The target was a DUF982 domain-containing protein from the Rhizobium/Agrobacterium group.

Target sequence: MTTSELKVAVRPLHVEIDGVGRYRQVFSVDDLAALLLGGGWPQSAKADPAFHRALATSLDAMELYIDPETAREAFVRAAHAAGMHVLPDDMAEMRKAG

Starting nanobody, numbered sequentially rather than by an antibody scheme: EVQLQESGGGLVQAGGSLRLSCAASGRTSSIITMGWFRQAPGKEREFVAEIIWRYGITYYADSVKGRFTISRDNAKNTVYLQMNSLKPEDTAVYYCAAQGISGGSGAYWGQGTQVTVSS

Computed backbone of the complex, before any changes:
Amino acid sequence: MTTSELKVAVRPLHVEIDGVGRYRQVFSVDDLAALLLGGGWPQSAKADPAFHRALATSLDAMELYIDPETAREAFVRAAHAAGMHVLPDDMAEMRKAG
Amino acid sequence: EVQLQESGGGLVQAGGSLRLSCAASGRTSSIITMGWFRQAPGKEREFVAEIIWRYGITYYADSVKGRFTISRDNAKNTVYLQMNSLKPEDTAVYYCAAQGISGGSGAYWGQGTQVTVSS
């Protein structure tokens, strides 16, 4: 059994990374790290401290050094700094703006 | 609490080099990133470089890529910024910054060190 089969779960989210109104589902801290490191994350956003903290905490959570919820919170902040919405986290605010 | 102390700033001619240091003290085990920001007169503070402490992963602003190198010394809880091929546009107060695990009300900041690049 490989470590990929024992991924560290995170409280699920959908992040608007595939274009306006197009969301990708995340189930694990491994998914968080993959999105942060992947080609879909805006290059300009990689200069933001929120991005650096999100990557650091995602990696730490994969190694079981910290609670996955800490990585999730950091990821949401990084997504917001990059101009992406996160569901369900943003649902109430999106309805108010709409 | 974490305290950050910068050093190594000064006056240098264009094309020259400087090495900044930032030593962290206090509750340093909570630090997950360290890096550098700068602020020129009349401008907003801008990102320069950051290192993810445990993994050594580095990020740079486009304006400094290829000229600046961030590095760390784990034993001394110190981060360095090697600045080469300096330009007058690099003139600014350089601030060391560190982020902790909790992320609450923001990063820890040093008091800044002046870098002045004359033409």

Every structure and binding outcome here was computed, and none was measured.

The first step made the binder changes Y55->H, I57->L and S105->D. In CDR2, Y55 had rested on target L59 and hydrogen-bonded to D60 and the nearby backbone, while I57 grazed target L55 and L59. S105 in CDR3 had no lasting contact. Predicted affinity was higher, and this design became the incumbent. H55 kept the packing on target L59 and a hydrogen bond to D60, and L57 additionally brushed target L37. Binder I52 shifted from target L55 to H52, and binder E50 and S102 lost their hydrogen bonds. A smaller polar ring apparently sufficed at position 55, but the contacts did not explain the gain.

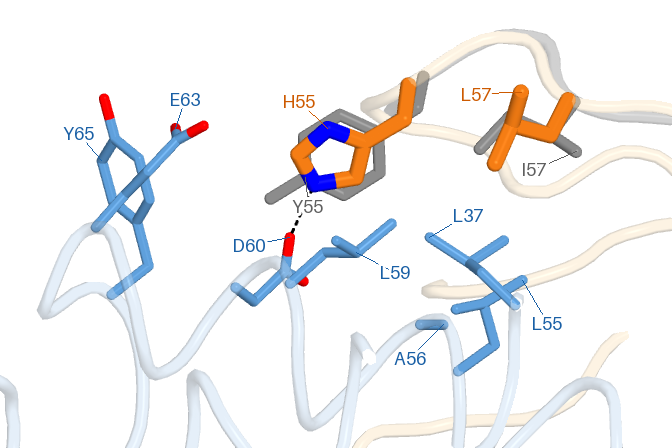
Y55->H and I57->L near target L37, L55, L59 and D60, with old side chains gray, new ones orange and target residues blue. The close-ups each come from a single predicted structure, whose polar contacts are dashed; a bond that most other predictions lack is treated as absent in the text.

The second step combined L57->S with S102->G. L57 had lightly touched target L37, L55 and L59, whereas S102 had no steady partner. Predicted affinity was much lower, and the binder could not be placed reliably, so the incumbent stayed. Serine may have suited the leucine patch poorly, or glycine may have loosened CDR3.

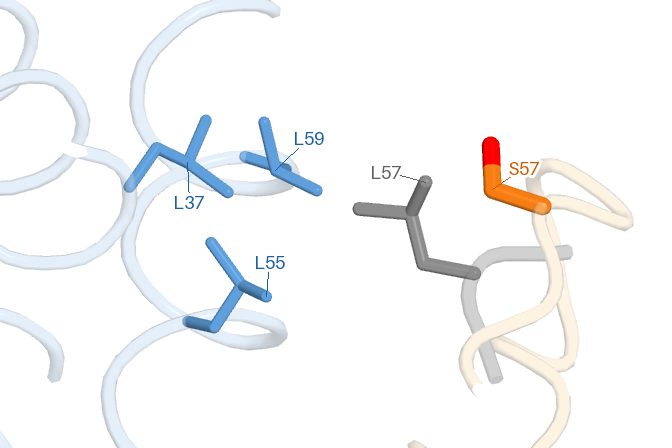
L57->S beside target L37, L55 and L59.

Next came W53->V, H55->I and G104->K. Of the old residues, only H55 had engaged the target consistently, at L59 and D60. The variant had far lower predicted affinity and no dependable binding geometry. Isoleucine could not supply histidine's hydrogen bond, although removing the bulky tryptophan might also have reshaped CDR2.

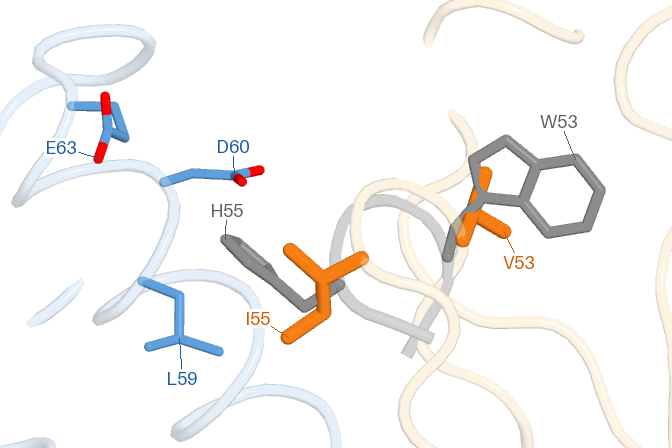
H55->I and W53->V with target L59, D60 and E63.

Step four paired H55->F, at the same contact with target L59 and D60, with Q99->K in CDR3. Q99 had lain against target P49 and R53 and hydrogen-bonded to the P49 backbone. Predicted affinity fell sharply, leaving the new contacts uncertain. Phenylalanine offered a ring without polar atoms, and lysine would have brought positive charge near target R53; either could have been costly.

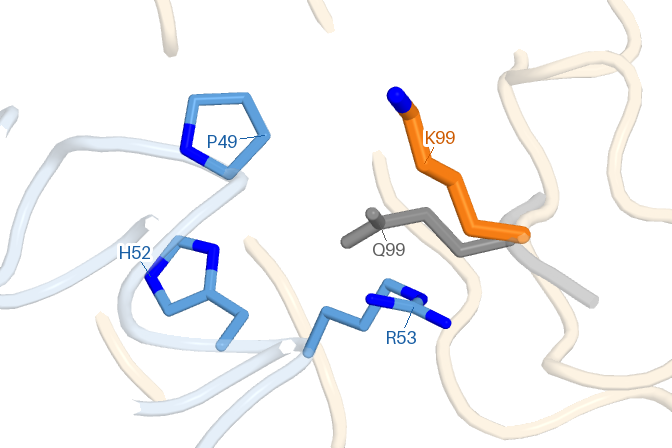
Q99->K near target P49, H52 and R53, with the variant laid onto the earlier design's pose.

In step five, H55->N again replaced the partner of target L59 and D60, and G103->D replaced a glycine that skimmed target R53. Predicted affinity was much lower, with no convincing model of the complex. Asparagine can form hydrogen bonds, so if position 55 was responsible, the reach or packing surface of a ring probably mattered too.

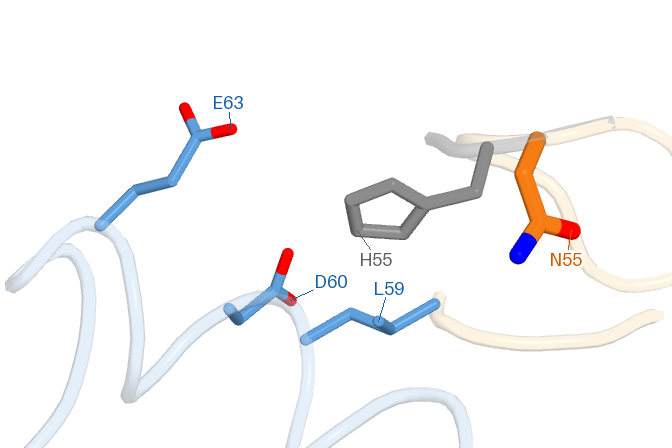
H55->N beside target L59, D60 and E63.

The sixth step introduced T33->I and Y59->K. T33 in CDR1 had contacted target H52, and Y59 in CDR2 had covered target F51, H52 and L55. A large drop in predicted affinity followed, and the binder's placement was unresolved. Losing an aromatic ring against this largely hydrophobic helical surface was a plausible cause, as was crowding by the larger isoleucine.

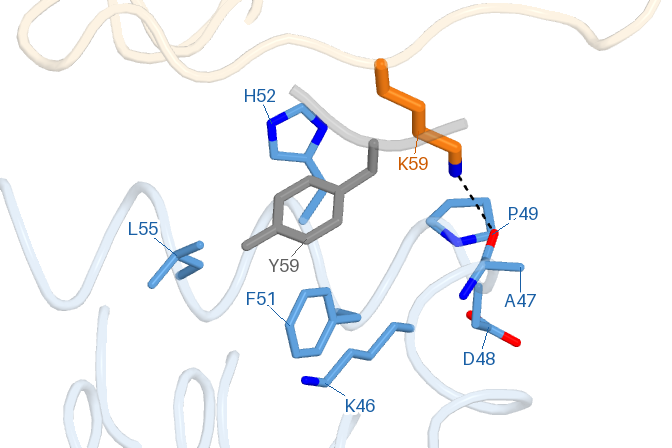
Y59->K near target K46, F51, H52 and L55.

Step seven made I52->L, R54->I and Q99->T. I52 had sat against target H52 and A56, and Q99 against target P49 and R53. R54 had formed a salt bridge with target E63 and both packed against and hydrogen-bonded to target Y65. Predicted affinity was far lower, and no trustworthy arrangement emerged. Isoleucine could not reproduce arginine's polar interactions, and threonine may have been too short to reach the target backbone, but the effects could not be separated.

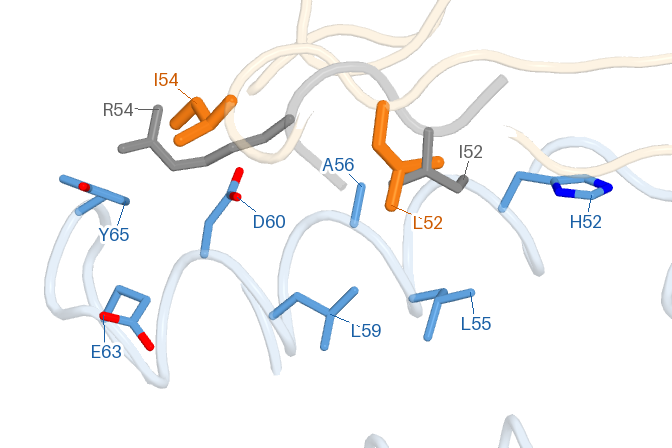
R54->I and I52->L with target H52, A56, E63 and Y65.

The eighth step applied I32->V and A107->Q to the design from step one. I32 in CDR1 had rested on target A56, while A107 in CDR3 had no regular contact. Predicted affinity rose, and both changes were carried forward. V32 preserved the contact with target A56, and Q107 reached target P49. The longer side chain may have added useful packing, though neither change was tested alone.

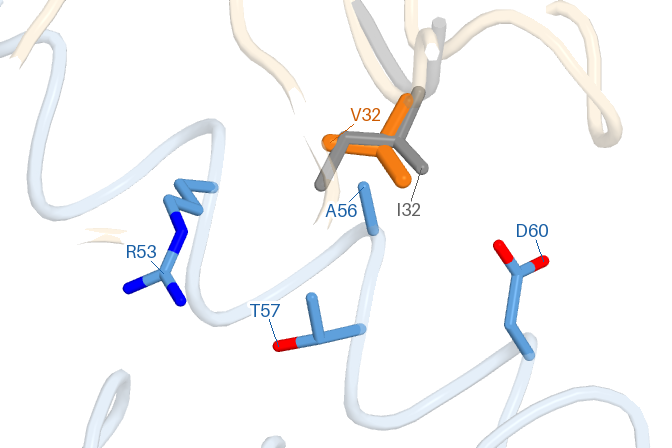
I32->V beside target R53, A56, T57 and D60.

Step nine tried V32->K, at the contact with target A56, and S102->R, where serine now grazed target R53. The result was much lower predicted affinity, without a reliable structure. Lysine may have been too long and polar for a small hydrophobic contact, and the new arginine may have been repelled by target R53.

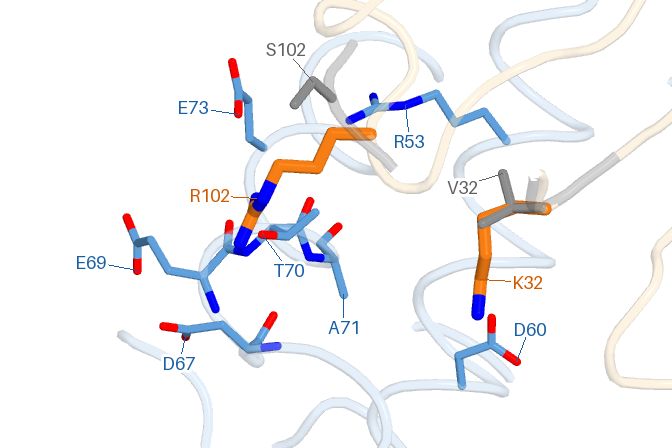
V32->K and S102->R near target R53, D60 and T70, with the variant laid onto the earlier design's pose.

The tenth step brought I52->M and G104->I. I52 had packed against target H52 and A56, and G104 had only brushed target R77. Predicted affinity was lower, so the incumbent stood. M52 kept the old contacts and added target L55, binder E50 regained its hydrogen bond to target H52, and I104 had no steady partner. These contacts did not account for the decline, a reminder that added contacts need not raise predicted affinity.

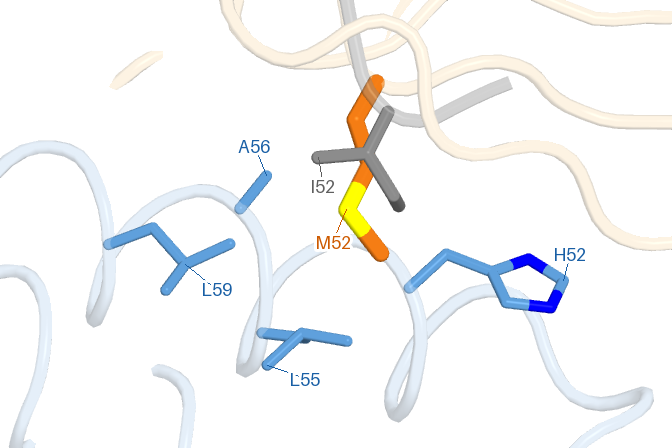
I52->M among target H52, L55, A56 and L59.

Step eleven altered neighbours in CDR3 with G100->A and I101->V. Both old residues had hydrogen-bonded through their backbones to target R53, and I101 also lay against target I66. Predicted affinity was higher, making this the new incumbent. A100 retained its backbone bond, whereas V101 gave its own up and packed against target T70 as well as I66. Alanine may have stiffened the loop, or the compact valine may have fitted this patch better.

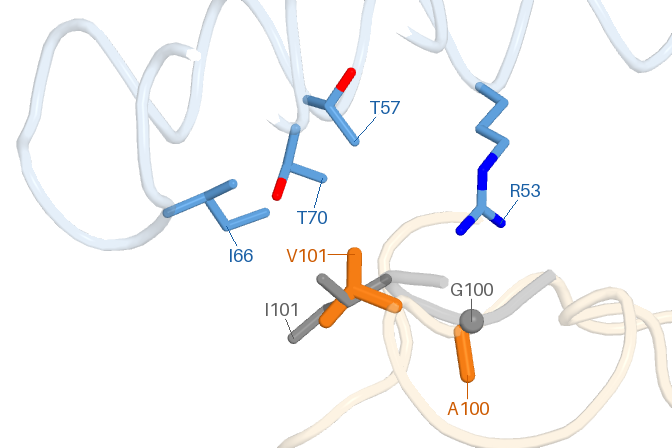
G100->A and I101->V with target R53, T57, I66 and T70.

In step twelve, R54->I accompanied L57->F. In the incumbent, R54 formed its salt bridge with target D60 and leaned on target Y65, while L57 skirted target L37, L55 and L59. Predicted affinity dropped steeply, and the contacts could not be assigned with confidence. Loss of the charge pair was a likely contributor, though phenylalanine's bulk might also have interfered.

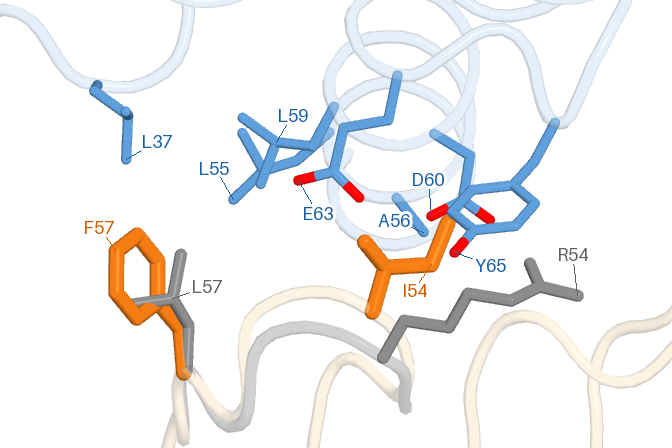
R54->I and L57->F near target L37, L55, D60 and Y65, with the variant laid onto the earlier design's pose.

Step thirteen combined R54->I, H55->G and V101->I. Alongside R54 and its salt bridge, H55 had packed against target L59 and D60, now hydrogen-bonding to target E63. V101 had touched target I66 and T70. Predicted affinity was far lower, with no settled binding mode. Because earlier incumbents had tolerated I101, suspicion fell mainly on the CDR2 changes, which removed the partners of the target's acidic D60 and E63.

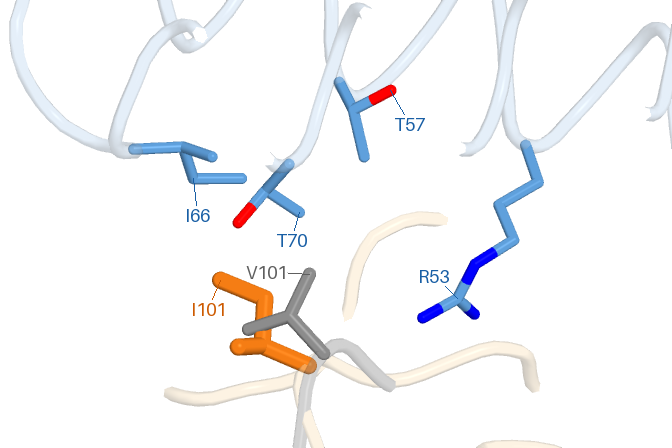
V101->I near target I66 and T70, with the variant laid onto the earlier design's pose.

The fourteenth step made E50->N, I52->R and G106->W. E50 had contacted target H52, I52 had nestled against target H52, L55 and A56, and G106 had grazed target R53. Predicted affinity came out much lower, and the modelled complex was unreliable. A long, charged arginine at a largely hydrophobic contact seemed a poor match, although the other changes could have contributed.

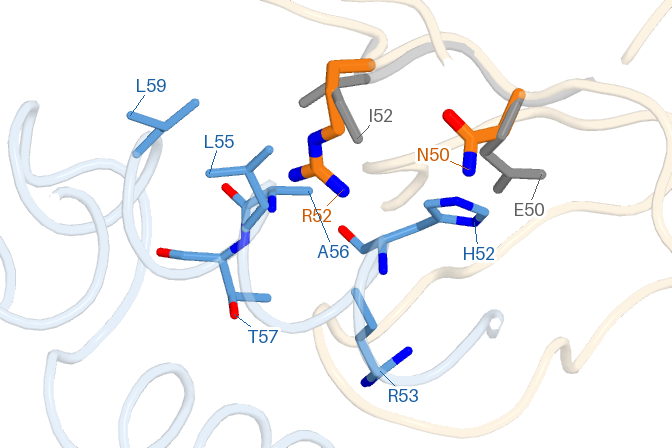
I52->R and E50->N near target H52, L55 and A56, with the variant laid onto the earlier design's pose.

In step fifteen, R54->G replaced the partner of target D60 and Y65, and L57->M altered the light contact with the target's leucine patch. Predicted affinity was again much lower, and the binder found no well-defined position. Every variant lacking R54 had fared this way, which suggested that its charge and reach mattered, although it was never changed alone.

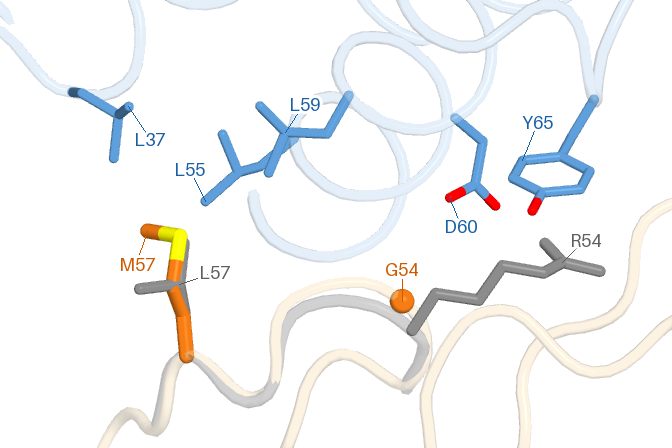
R54->G and L57->M with target L37, L55, L59, D60 and Y65.

Step sixteen paired V32->Y with G106->D. V32 had rested on target A56, and G106 had lightly touched target R53. Predicted affinity was far lower, and the incumbent was retained. The binder shifted on the target, with Y32 packing against target A56, T57 and D60 and hydrogen-bonding to D60 and the helix backbone. Binder E50 gained a salt bridge, and Q99 a hydrogen bond, to target R53. However, binder T33 and I52 lost target H52, and binder F47 traded target A47 for P49. The large tyrosine may have made its contacts by displacing a better fit around target H52.

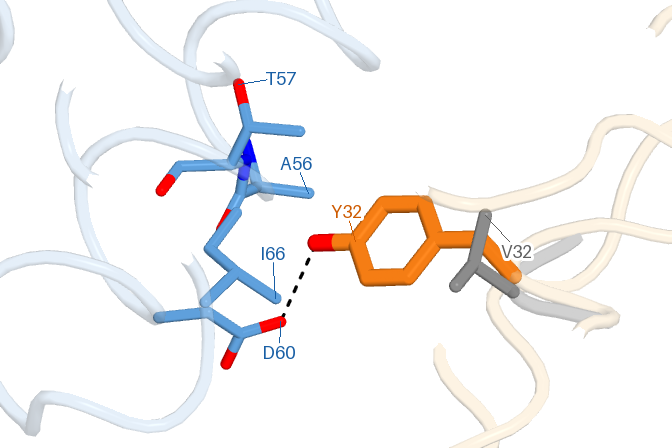
V32->Y near target A56, T57 and D60, with the old binder laid onto the new pose.

The best design was the one from step eleven, carrying I32->V, Y55->H, I57->L, G100->A, I101->V, S105->D and A107->Q. Its predicted affinity was much higher than that of the start, and its interface was modelled with confidence.

Final sequence: EVQLQESGGGLVQAGGSLRLSCAASGRTSSIVTMGWFRQAPGKEREFVAEIIWRHGLTYYADSVKGRFTISRDNAKNTVYLQMNSLKPEDTAVYYCAAQAVSGGDGQYWGQGTQVTVSS

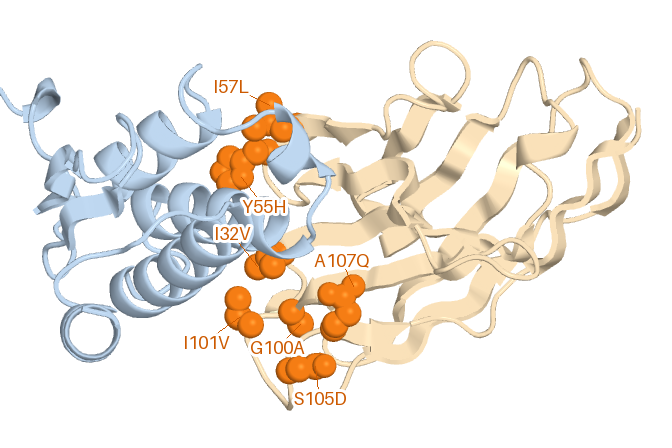
The whole final complex, with the target pale blue, the binder pale orange and side chains that differ from the start as orange spheres.

The predictions favored a binder that covered the target's helical surface around H52, L55 and A56 with compact side chains at positions 32, 33 and 52 and an aromatic one at 59. Binder E50 and framework F37 and F47 extended that cover over target A47, P49 and H52. Facing target D60, E63 and Y65, they favored arginine at binder position 54 and a ring able to hydrogen-bond, such as histidine, at 55. In CDR3, they favored glutamine at 99 to reach the target P49 backbone, a small residue at 100 with its backbone bonded to target R53, and valine at 101 against target I66 and T70.

The predictions disfavored removing R54, giving up the polar ring at 55, placing bulky or charged residues at 32 or 52, putting lysine at 59, and adding positive charge near target R53. Because the changes always came in groups, each of these preferences remained an inference.